# Design review: a minibinder for a 4'-phosphopantetheinyl transferase

The target is a 4'-phosphopantetheinyl transferase from Micromonosporaceae, a kind of enzyme that activates carrier proteins. Its binding site spans helices, strands and loops, mixing nonpolar surface with charged side chains. The binder is a helical protein of 66 residues.

Target sequence: MDVRWSAVTDEVAPYAFTPAELRRAESFRFAADRDAYLAAHALVRDCAAALLGADPAVLTLTHLCPDCGDTEHGRPIIEGVHVSLSHTRTHVAAAAADRLIGVDIEETGREDVPDSVLAPGERGDGPSRLRRWVLKEALVKVGATSLDGLAGVDLSHVDTDGRFRWRDWDLDVSLVDGGRARLGVAVA

Starting binder: MIKEYTEEEYEEILETAKFAFKRYMRRELGEEISEEELDELFEIFKEIQGGNLNPMLDFLKPAYIY

This is the structural model for those sequences.
Amino acid sequence: MDVRWSAVTDEVAPYAFTPAELRRAESFRFAADRDAYLAAHALVRDCAAALLGADPAVLTLTHLCPDCGDTEHGRPIIEGVHVSLSHTRTHVAAAAADRLIGVDIEETGREDVPDSVLAPGERGDGPSRLRRWVLKEALVKVGATSLDGLAGVDLSHVDTDGRFRWRDWDLDVSLVDGGRARLGVAVA
Amino acid sequence: MIKEYTEEEYEEILETAKFAFKRYMRRELGEEISEEELDELFEIFKEIQGGNLNPMLDFLKPAYIY
């Protein structure tokens, strides 16, 4: 598998973004959010290209909603691999694998994760809560759980950064960019 | 699928939905939006959905936020 992250800059890779991606990028109110969106969509092409032995500049990214089958939103699709991406205004993450994979990246020092997201044994300080949130979000992205099921996902054994297992999923959580962001990965 | 929730489940999941909603709205409206504005927007969103968690959660699925 290939997992990458980057801080957002105003430099955009010269990749073959689709008309749908360009329309979505133009819909953001602020340039920083548009830049983060395009950076994530470039980075996921880099991850996919590494696994496929392909040129990232020519990879096509489409969407498919697993619930309704719509192609204007939903899970990102690159033919031949499983992909996932995440962005905030300041950081982006992407992954590619030969099996279902999900990633989530969050800025450290943001809002506290509420008790409602956590199983009873998961309560703790801000860093420990964010560690669980990024992993649970990655699990939602692969369909292993849902927003209404998060309190039932007990990751109390994830009490540090590192590699863990939950049911049939491999989890990885780490600090990146000098501690400015936290990256969570879930892979089948 | 339409789910039914107990009162305790409803209140718990509503808090999760609010947290996910605020993340989504910061992405759409920018990081400068205040917590008070986000609280007001969530109440409007909840009212539009009739307080029903099913359509609220459908809107907030991470697959729709990308």
């Amino acid at each position: 598998m290939d997992v990458r992250w980057s801080a957002v800059t105003d430099e955009v890779a010269p990749y073959a973004f689709t008309p749908a991606e360009l329309r979505r990028a133009e819909s953001f109110r602020f340039a920083a959010d548009r830049d983060a969106y395009l950076a994530a969509h470039a980075l996921v092409r880099d991850c996919a290209a590494a696994l496929l032995g392909a040129d990232p500049a020519v990879l096509t990214l489409t969407h498919l909603c697993p619930d309704c089958g719509d192609t204007e939103h939903g899970r990102p699709i690159i033919e031949g691999v499983h992909v996932s991406l995440s962005h905030t205004r300041t950081h982006v993450a992407a992954a590619a694998a030969d099996r279902l994979i999900g990633v989530d990246i969050e800025e450290t020092g943001r809002e506290d994760v509420p008790d409602s997201v956590l199983a009873p044994g998961e309560r703790g300080d801000g860093p420990s809560r964010l560690r669980r949130w990024v992993l649970k979000e990655a699990l939602v992205k692969v369909g292993a759980t849902s927003l209404d099921g998060l309190a039932g996902v007990d990751l109390s054994h994830v009490d540090t950064d590192g590699r863990f297992r939950w049911r049939d999923w491999d989890l990885d959580v780490s600090l990146v960019d000098g501690g400015r962001a936290r990256l969570g990965v879930a892979v089948a | 699928m339409i789910k039914e929730y107990t009162e305790e489940e409803y209140e718990e999941i509503l808090e999760t939905a609010k947290f996910a909603f605020k993340r989504y709205m910061r992405r759409e409206l920018g990081e400068e939006i205040s917590e008070e504005e986000l609280d007001e927007l969530f109440e409007i969103f909840k009212e539009i959905q009739g307080g029903n968690l099913n359509p609220m959660l459908d809107f907030l699925k991470p697959a729709y936020i990308y």

All structures and binding effects here are computed rather than measured. Each step makes substitutions in the parent, the best design so far, and is compared with it.

## Step 1: Thr16 to Arg, Lys22 to Ile, Leu29 to Tyr

All three substitutions lie in the binder's first helix. Thr16 hydrogen-bonds to target Ser116 and rests on Val117, Lys22 has no lasting contact, and Leu29 grazes target Arg29 and Phe30.

Predicted binding after these substitutions is much weaker, and the variant cannot be placed reliably on the target. A long arginine may disrupt threonine's close hydrogen bonding, but its effect cannot be separated from the others.

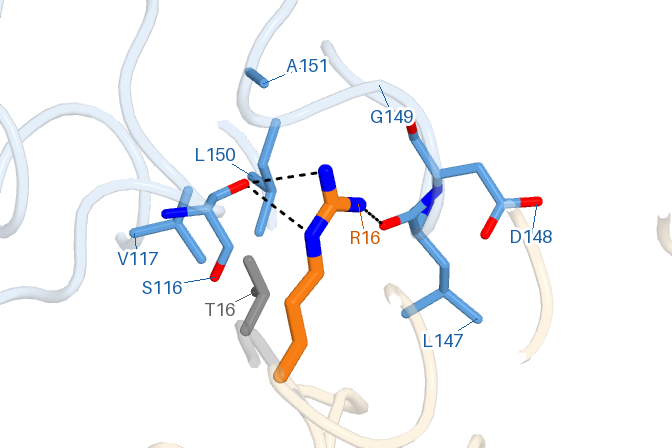
Thr16 to Arg near target Ser116, Val117 and Asp148, with the old side chain gray, the new one orange and target residues blue. Each close-up shows one of several predicted models, with close polar atoms joined by dashes; the discussion ignores those that don't recur across predictions.

## Step 2: Ala63 to Asn

Binder Ala63, in the third helix, shares a backbone hydrogen bond with target Gly74.

After the change to Asn, the binder is expected to hold the target far more loosely than the parent does. No dependable bound structure emerges. Asparagine has the same backbone groups, so its larger side chain or lower helix propensity may be the difficulty.

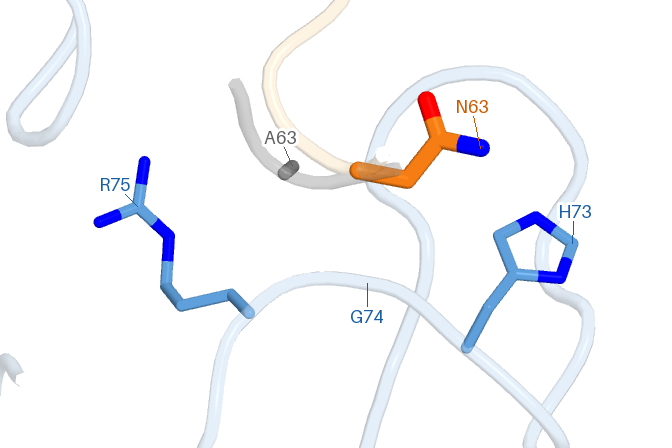
Ala63 to Asn beside target His73, Gly74 and Arg75.

## Step 3: Lys3 to Arg, Glu31 to Asp, Leu57 to Pro

In the binder's loops, Lys3 forms a salt bridge with target Asp148, while Glu31 pairs with target Arg110 and touches Arg89. Leu57, in the third helix, lies against target Leu147 and Asp148.

With these substitutions present, the modelled hold loosens sharply, leaving the binder's position uncertain. Two of them preserve charge, so suspicion falls on the helix-breaking proline, although it is not tested alone.

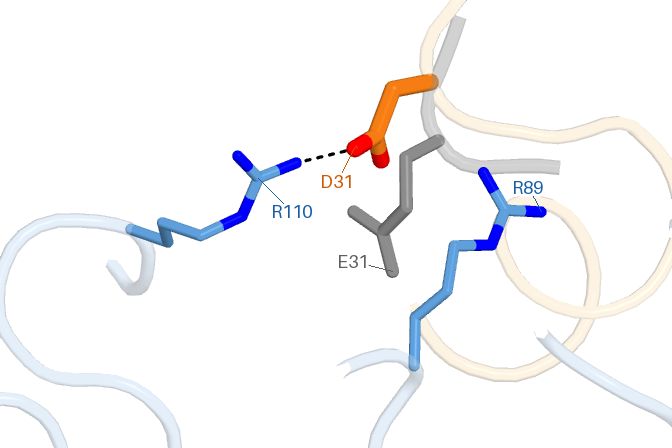
Glu31 to Asp with target Arg89 and Arg110.

## Step 4: Asn54 to Tyr

Asn54 sits in the binder's third helix and has no consistent partner on the target.

With Tyr installed, the design is predicted to be an inferior binder. The tyrosine finds no partner either, but the binder shifts. Its Pro62 and Tyr64 gain contacts, while its Lys3 and Arg23 lose salt bridges to target Asp148 and Asp104, and its Glu12 leaves target Ser116. The cost appears to be indirect.

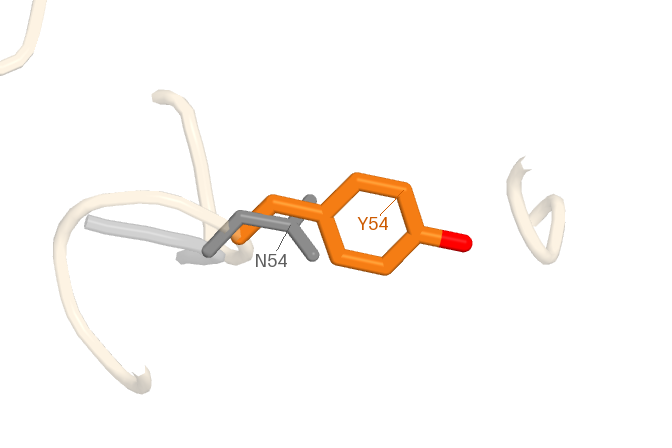
Asn54 to Tyr, with no target residue near enough to draw.

## Step 5: Pro62 to Asn

Binder Pro62, also in the third helix, packs against target Val140 and Lys141.

Replacing it with Asn is predicted to enhance affinity, and this variant becomes the parent. Asn62 lies against target His73, while binder Ile65 takes over Val140 and Lys141. Removing proline may let the helix settle more favorably. The gain comes even though binder Arg23 loses its bridge to target Asp104 and binder Asp58 approaches the like-charged target Asp67.

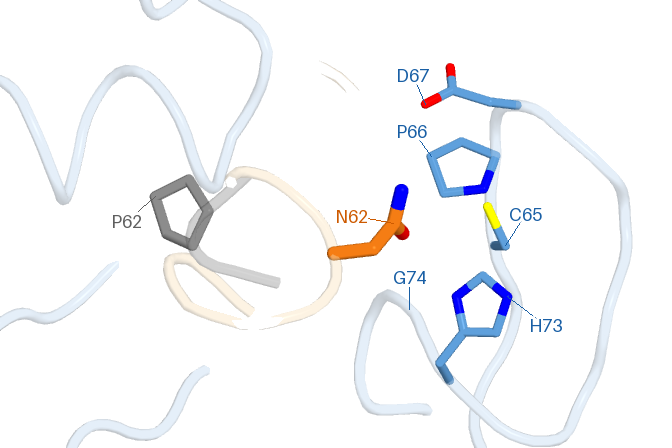
Pro62 to Asn near target Cys65, Asp67, His73 and Gly74, with the old binder laid onto the new pose.

## Step 6: Glu12 to Phe, Glu28 to Thr, Ile65 to Ser

In the binder's first helix, Glu12 touches target Ser116 and Glu28 pairs with target Arg24. Binder Ile65 nestles among target Glu137, Val140, Lys141 and Leu147.

Computed binding after these substitutions is far weaker. Phe12 touches target Ser116 and Ala151, Thr28 makes only glancing contacts, and Ser65 lies by target Gly74 and Arg75. Losing both a salt bridge and isoleucine's nonpolar packing plausibly contributes.

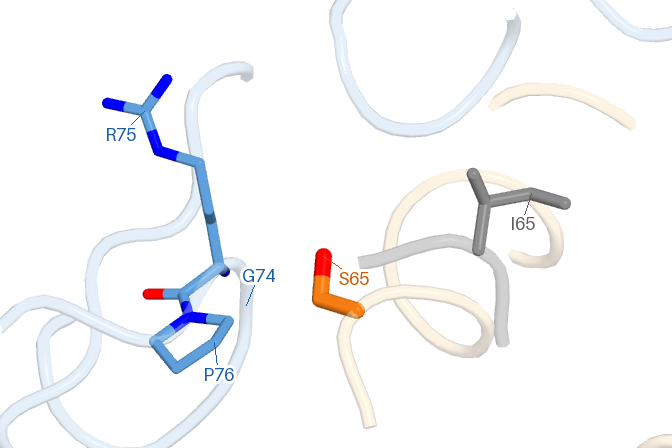
Ile65 to Ser near target Gly74, Arg75 and Pro76, with the old binder overlaid on the new pose.

## Step 7: Arg27 to Gln, Lys61 to Arg, Ile65 to Asn

Binder Arg27, in the first helix, touches target His87 and sits near the like-charged Arg24. In the third helix, Lys61 pairs with target Asp67, and Ile65 covers the patch around target Val140.

The substituted binder is predicted to grip more loosely than the parent. Arg61 keeps the salt bridge, but Gln27 only brushes target Asp33 and His87, and Asn65 scarcely reaches target Lys141. As with serine, a polar residue at 65 may suit the patch poorly, though neither is tested alone.

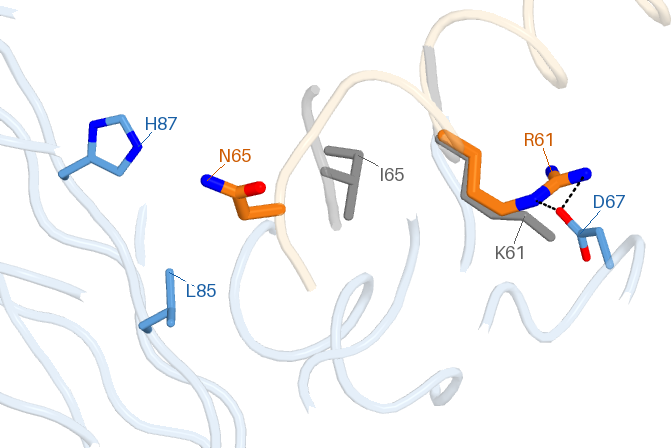
Ile65 to Asn and Lys61 to Arg with target Asp67, Leu85 and His87, the old binder superimposed on the new pose.

## Step 8: Asn54 to Tyr alongside Asn62

The substitution from step 4 returns in the parent carrying Asn62, where binder Asn54 still has no lasting target contact.

With Tyr54 in place, the model again gives a poorer binder. The ring makes no stable contact, so the contacts do not explain the loss.

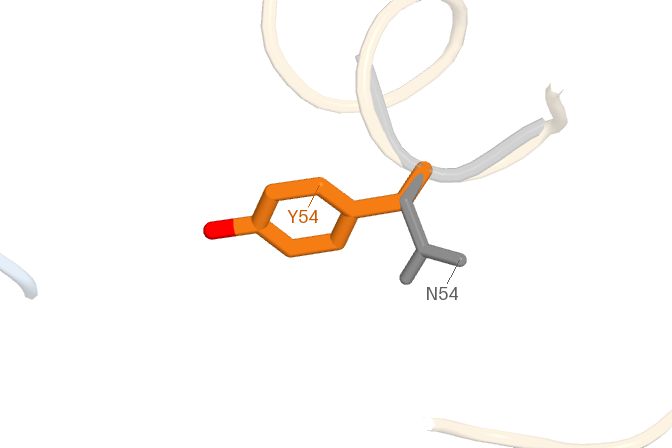
Asn54 to Tyr, with no target residue within drawing range.

## Step 9: Ile13 to Val, Leu29 to Ile, Tyr66 to His

In the binder's first helix, Ile13 touches target Asp148, and the backbone of Leu29 hydrogen-bonds to target Arg29. The terminal Tyr66 lies against target Pro66, Gly74, Arg75 and Lys141, with a hydrogen bond to Arg75.

Together these substitutions are predicted to reduce affinity greatly. Val13 keeps its contact, but Ile29 and His66 only skim the target, and binder Ile65 loses target Val140 and Lys141. The smaller terminal ring may anchor this end less well, although the other substitutions could share the blame.

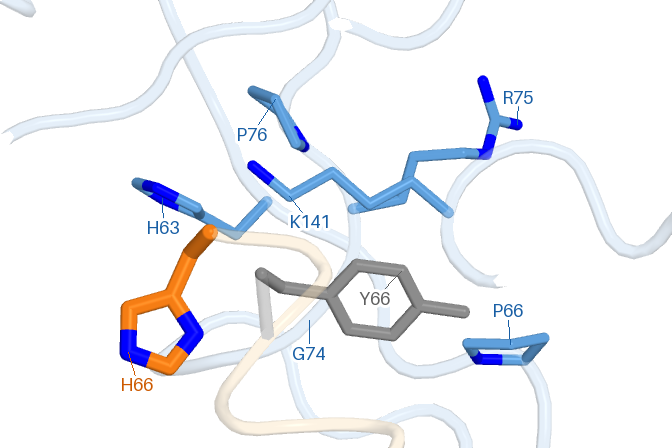
Tyr66 to His among target Pro66, Gly74, Arg75 and Lys141.

## Step 10: Tyr5 to Leu, Glu15 to Ala, Phe19 to Arg

Binder Tyr5, in the opening loop, hydrogen-bonds to target Asp148. In the first helix, Glu15 touches target Pro114 and bonds to Ser116, while Phe19 rests on target Val113, Pro114 and Trp133.

Binding after these changes is expected to be much weaker, with no trustworthy placement of the binder. Two hydrogen-bonding side chains disappear and a charge faces a nonpolar surface, any of which could matter.

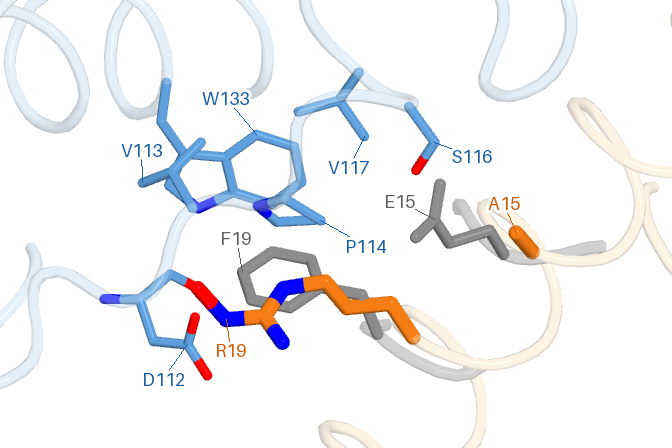
Phe19 to Arg and Glu15 to Ala near target Val113, Pro114, Ser116 and Trp133.

## Step 11: Phe19 to Met

Here the only residue changed is binder Phe19, whose ring meets target Val113, Pro114 and Trp133.

With methionine, the modelled binder holds on far more loosely than the parent. Met19 keeps Pro114 and Trp133 but misses Val113, and binder Tyr5 and Glu15 also lose packing. Nonpolar character alone seems insufficient: a broad, rigid ring probably fills this surface better and steadies the helix.

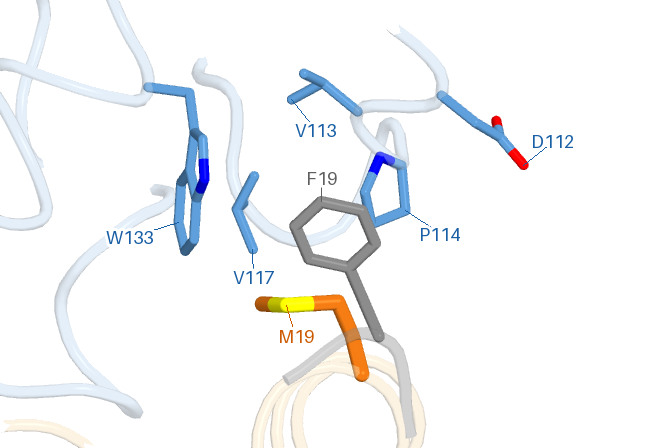
Phe19 to Met beside target Val113, Pro114 and Trp133.

## Step 12: Glu12 to Phe

This substitution from step 6 now appears alone. In the parent, binder Glu12 touches target Ser116.

With Phe12 present, the hold is predicted to loosen. The ring contacts target Ala151 instead, apparently a poor trade for a polar side chain beside serine. The loss is milder than in step 6, suggesting that the other substitutions there add a cost.

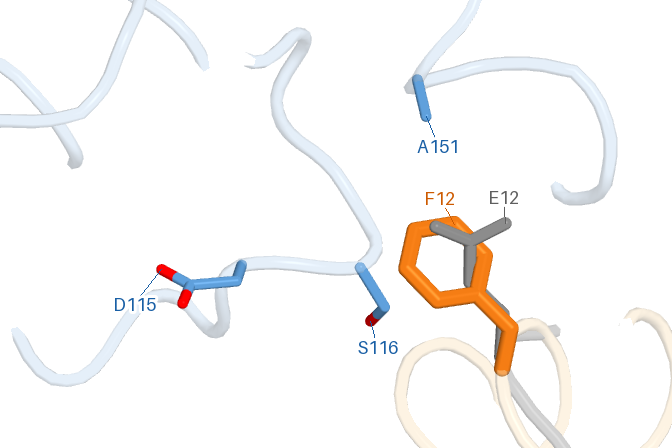
Glu12 to Phe with target Asp115, Ser116 and Ala151.

## Step 13: Glu12 to Ile, Phe19 to Gly, Leu60 to Tyr

Binder Glu12 meets target Ser116, and Phe19 covers the patch around target Trp133. Leu60, in the third helix, lightly touches target Leu147.

With all three substitutions installed, the design is computed to be far inferior, and its bound position is unresolved. Glycine removes the ring and tends to destabilize helices, a likely cause given step 11, though not an isolated one.

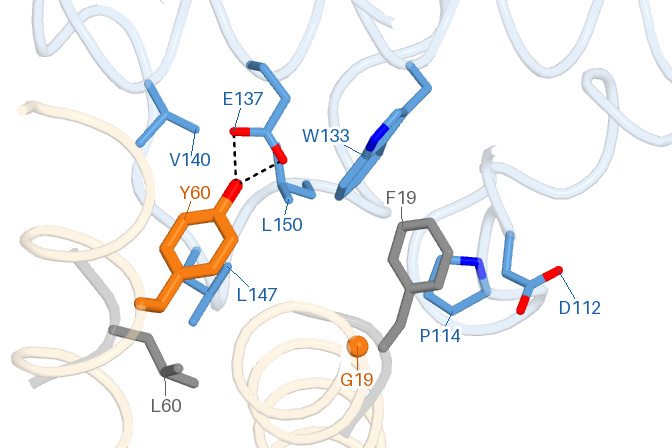
Phe19 to Gly and Leu60 to Tyr near target Pro114, Trp133, Val140 and Leu147.

## Step 14: Arg23 to Lys

Binder Arg23, in the first helix, pairs with target Glu106 and hydrogen-bonds to the backbone of target Arg110.

Lysine is predicted to leave affinity about the same, and the parent keeps Arg23. Lys23 retains the salt bridge and trades the hydrogen bond for packing against target Trp133. A positive charge on a long side chain seems sufficient here.

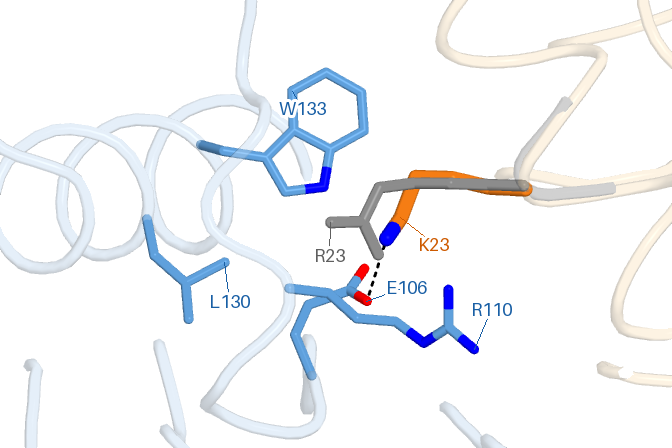
Arg23 to Lys among target Glu106, Arg110, Leu130 and Trp133.

## Step 15: Ala20 to Val, Arg27 to Gln, Asp58 to Ser

Binder Ala20, in the first helix, has no persistent contact in this parent. Arg27 touches target His87 near the positive Arg24, while binder Asp58 lies near the negative target Asp67.

Predicted binding after these substitutions is stronger, and all three are kept. Val20 grazes target Trp133 and Leu147, Gln27 rests against target Phe28 and His87, and Ser58 hydrogen-bonds to Asp67. Binder Phe19 and Arg23 also gain contact with target Asp112. Relief of like-charge repulsion is a plausible reason, but no single substitution can take the credit, and Gln27 also appears in the unfavorable combination of step 7.

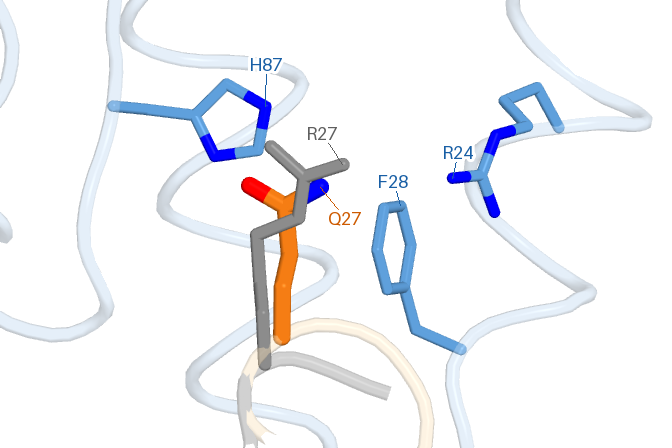
Arg27 to Gln near target Arg24, Phe28 and His87.

## The resulting design

The best design carries Ala20 to Val, Arg27 to Gln, Asp58 to Ser and Pro62 to Asn. It is predicted to bind far better than the starting binder, with a confidently modelled interface.

Final binder: MIKEYTEEEYEEILETAKFVFKRYMRQELGEEISEEELDELFEIFKEIQGGNLNPMLSFLKNAYIY

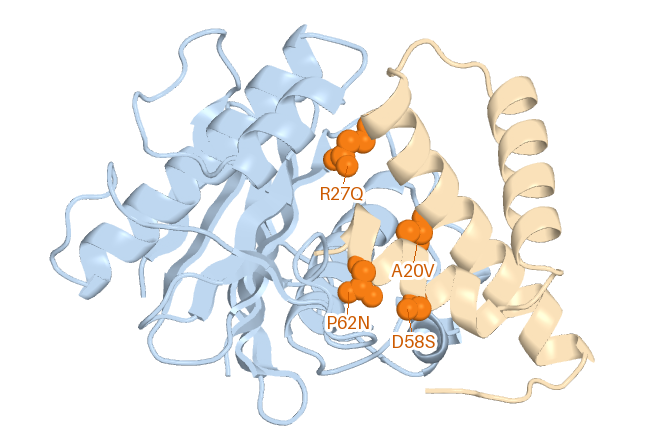
The whole final complex, with the target pale blue, the binder pale orange and side chains that differ from the start as orange spheres.

## What this target wants from a binder

On the binder's first helix, the predictions favor phenylalanine at 19 against target Val113, Pro114 and Trp133, and either arginine or lysine at 23 facing target Glu106. The best design also keeps Thr16 bonded to target Ser116, Glu28 paired with target Arg24, and Lys3, Tyr5 and Leu57 around target Asp148, though these are only tested in combinations.

At the binder's other end, the predictions favor asparagine over proline at 62, beside target His73, and alanine over asparagine at 63. Grouped substitutions more tentatively support nonpolar Ile65 on target Val140 and Leu147, Tyr66 against target Arg75, and neutral polar residues at 27 and 58 in place of like charges.

The models argue against replacing the ring of binder Phe19, even with methionine, and against phenylalanine at 12 or tyrosine at 54. Proline within the third helix also looks best avoided.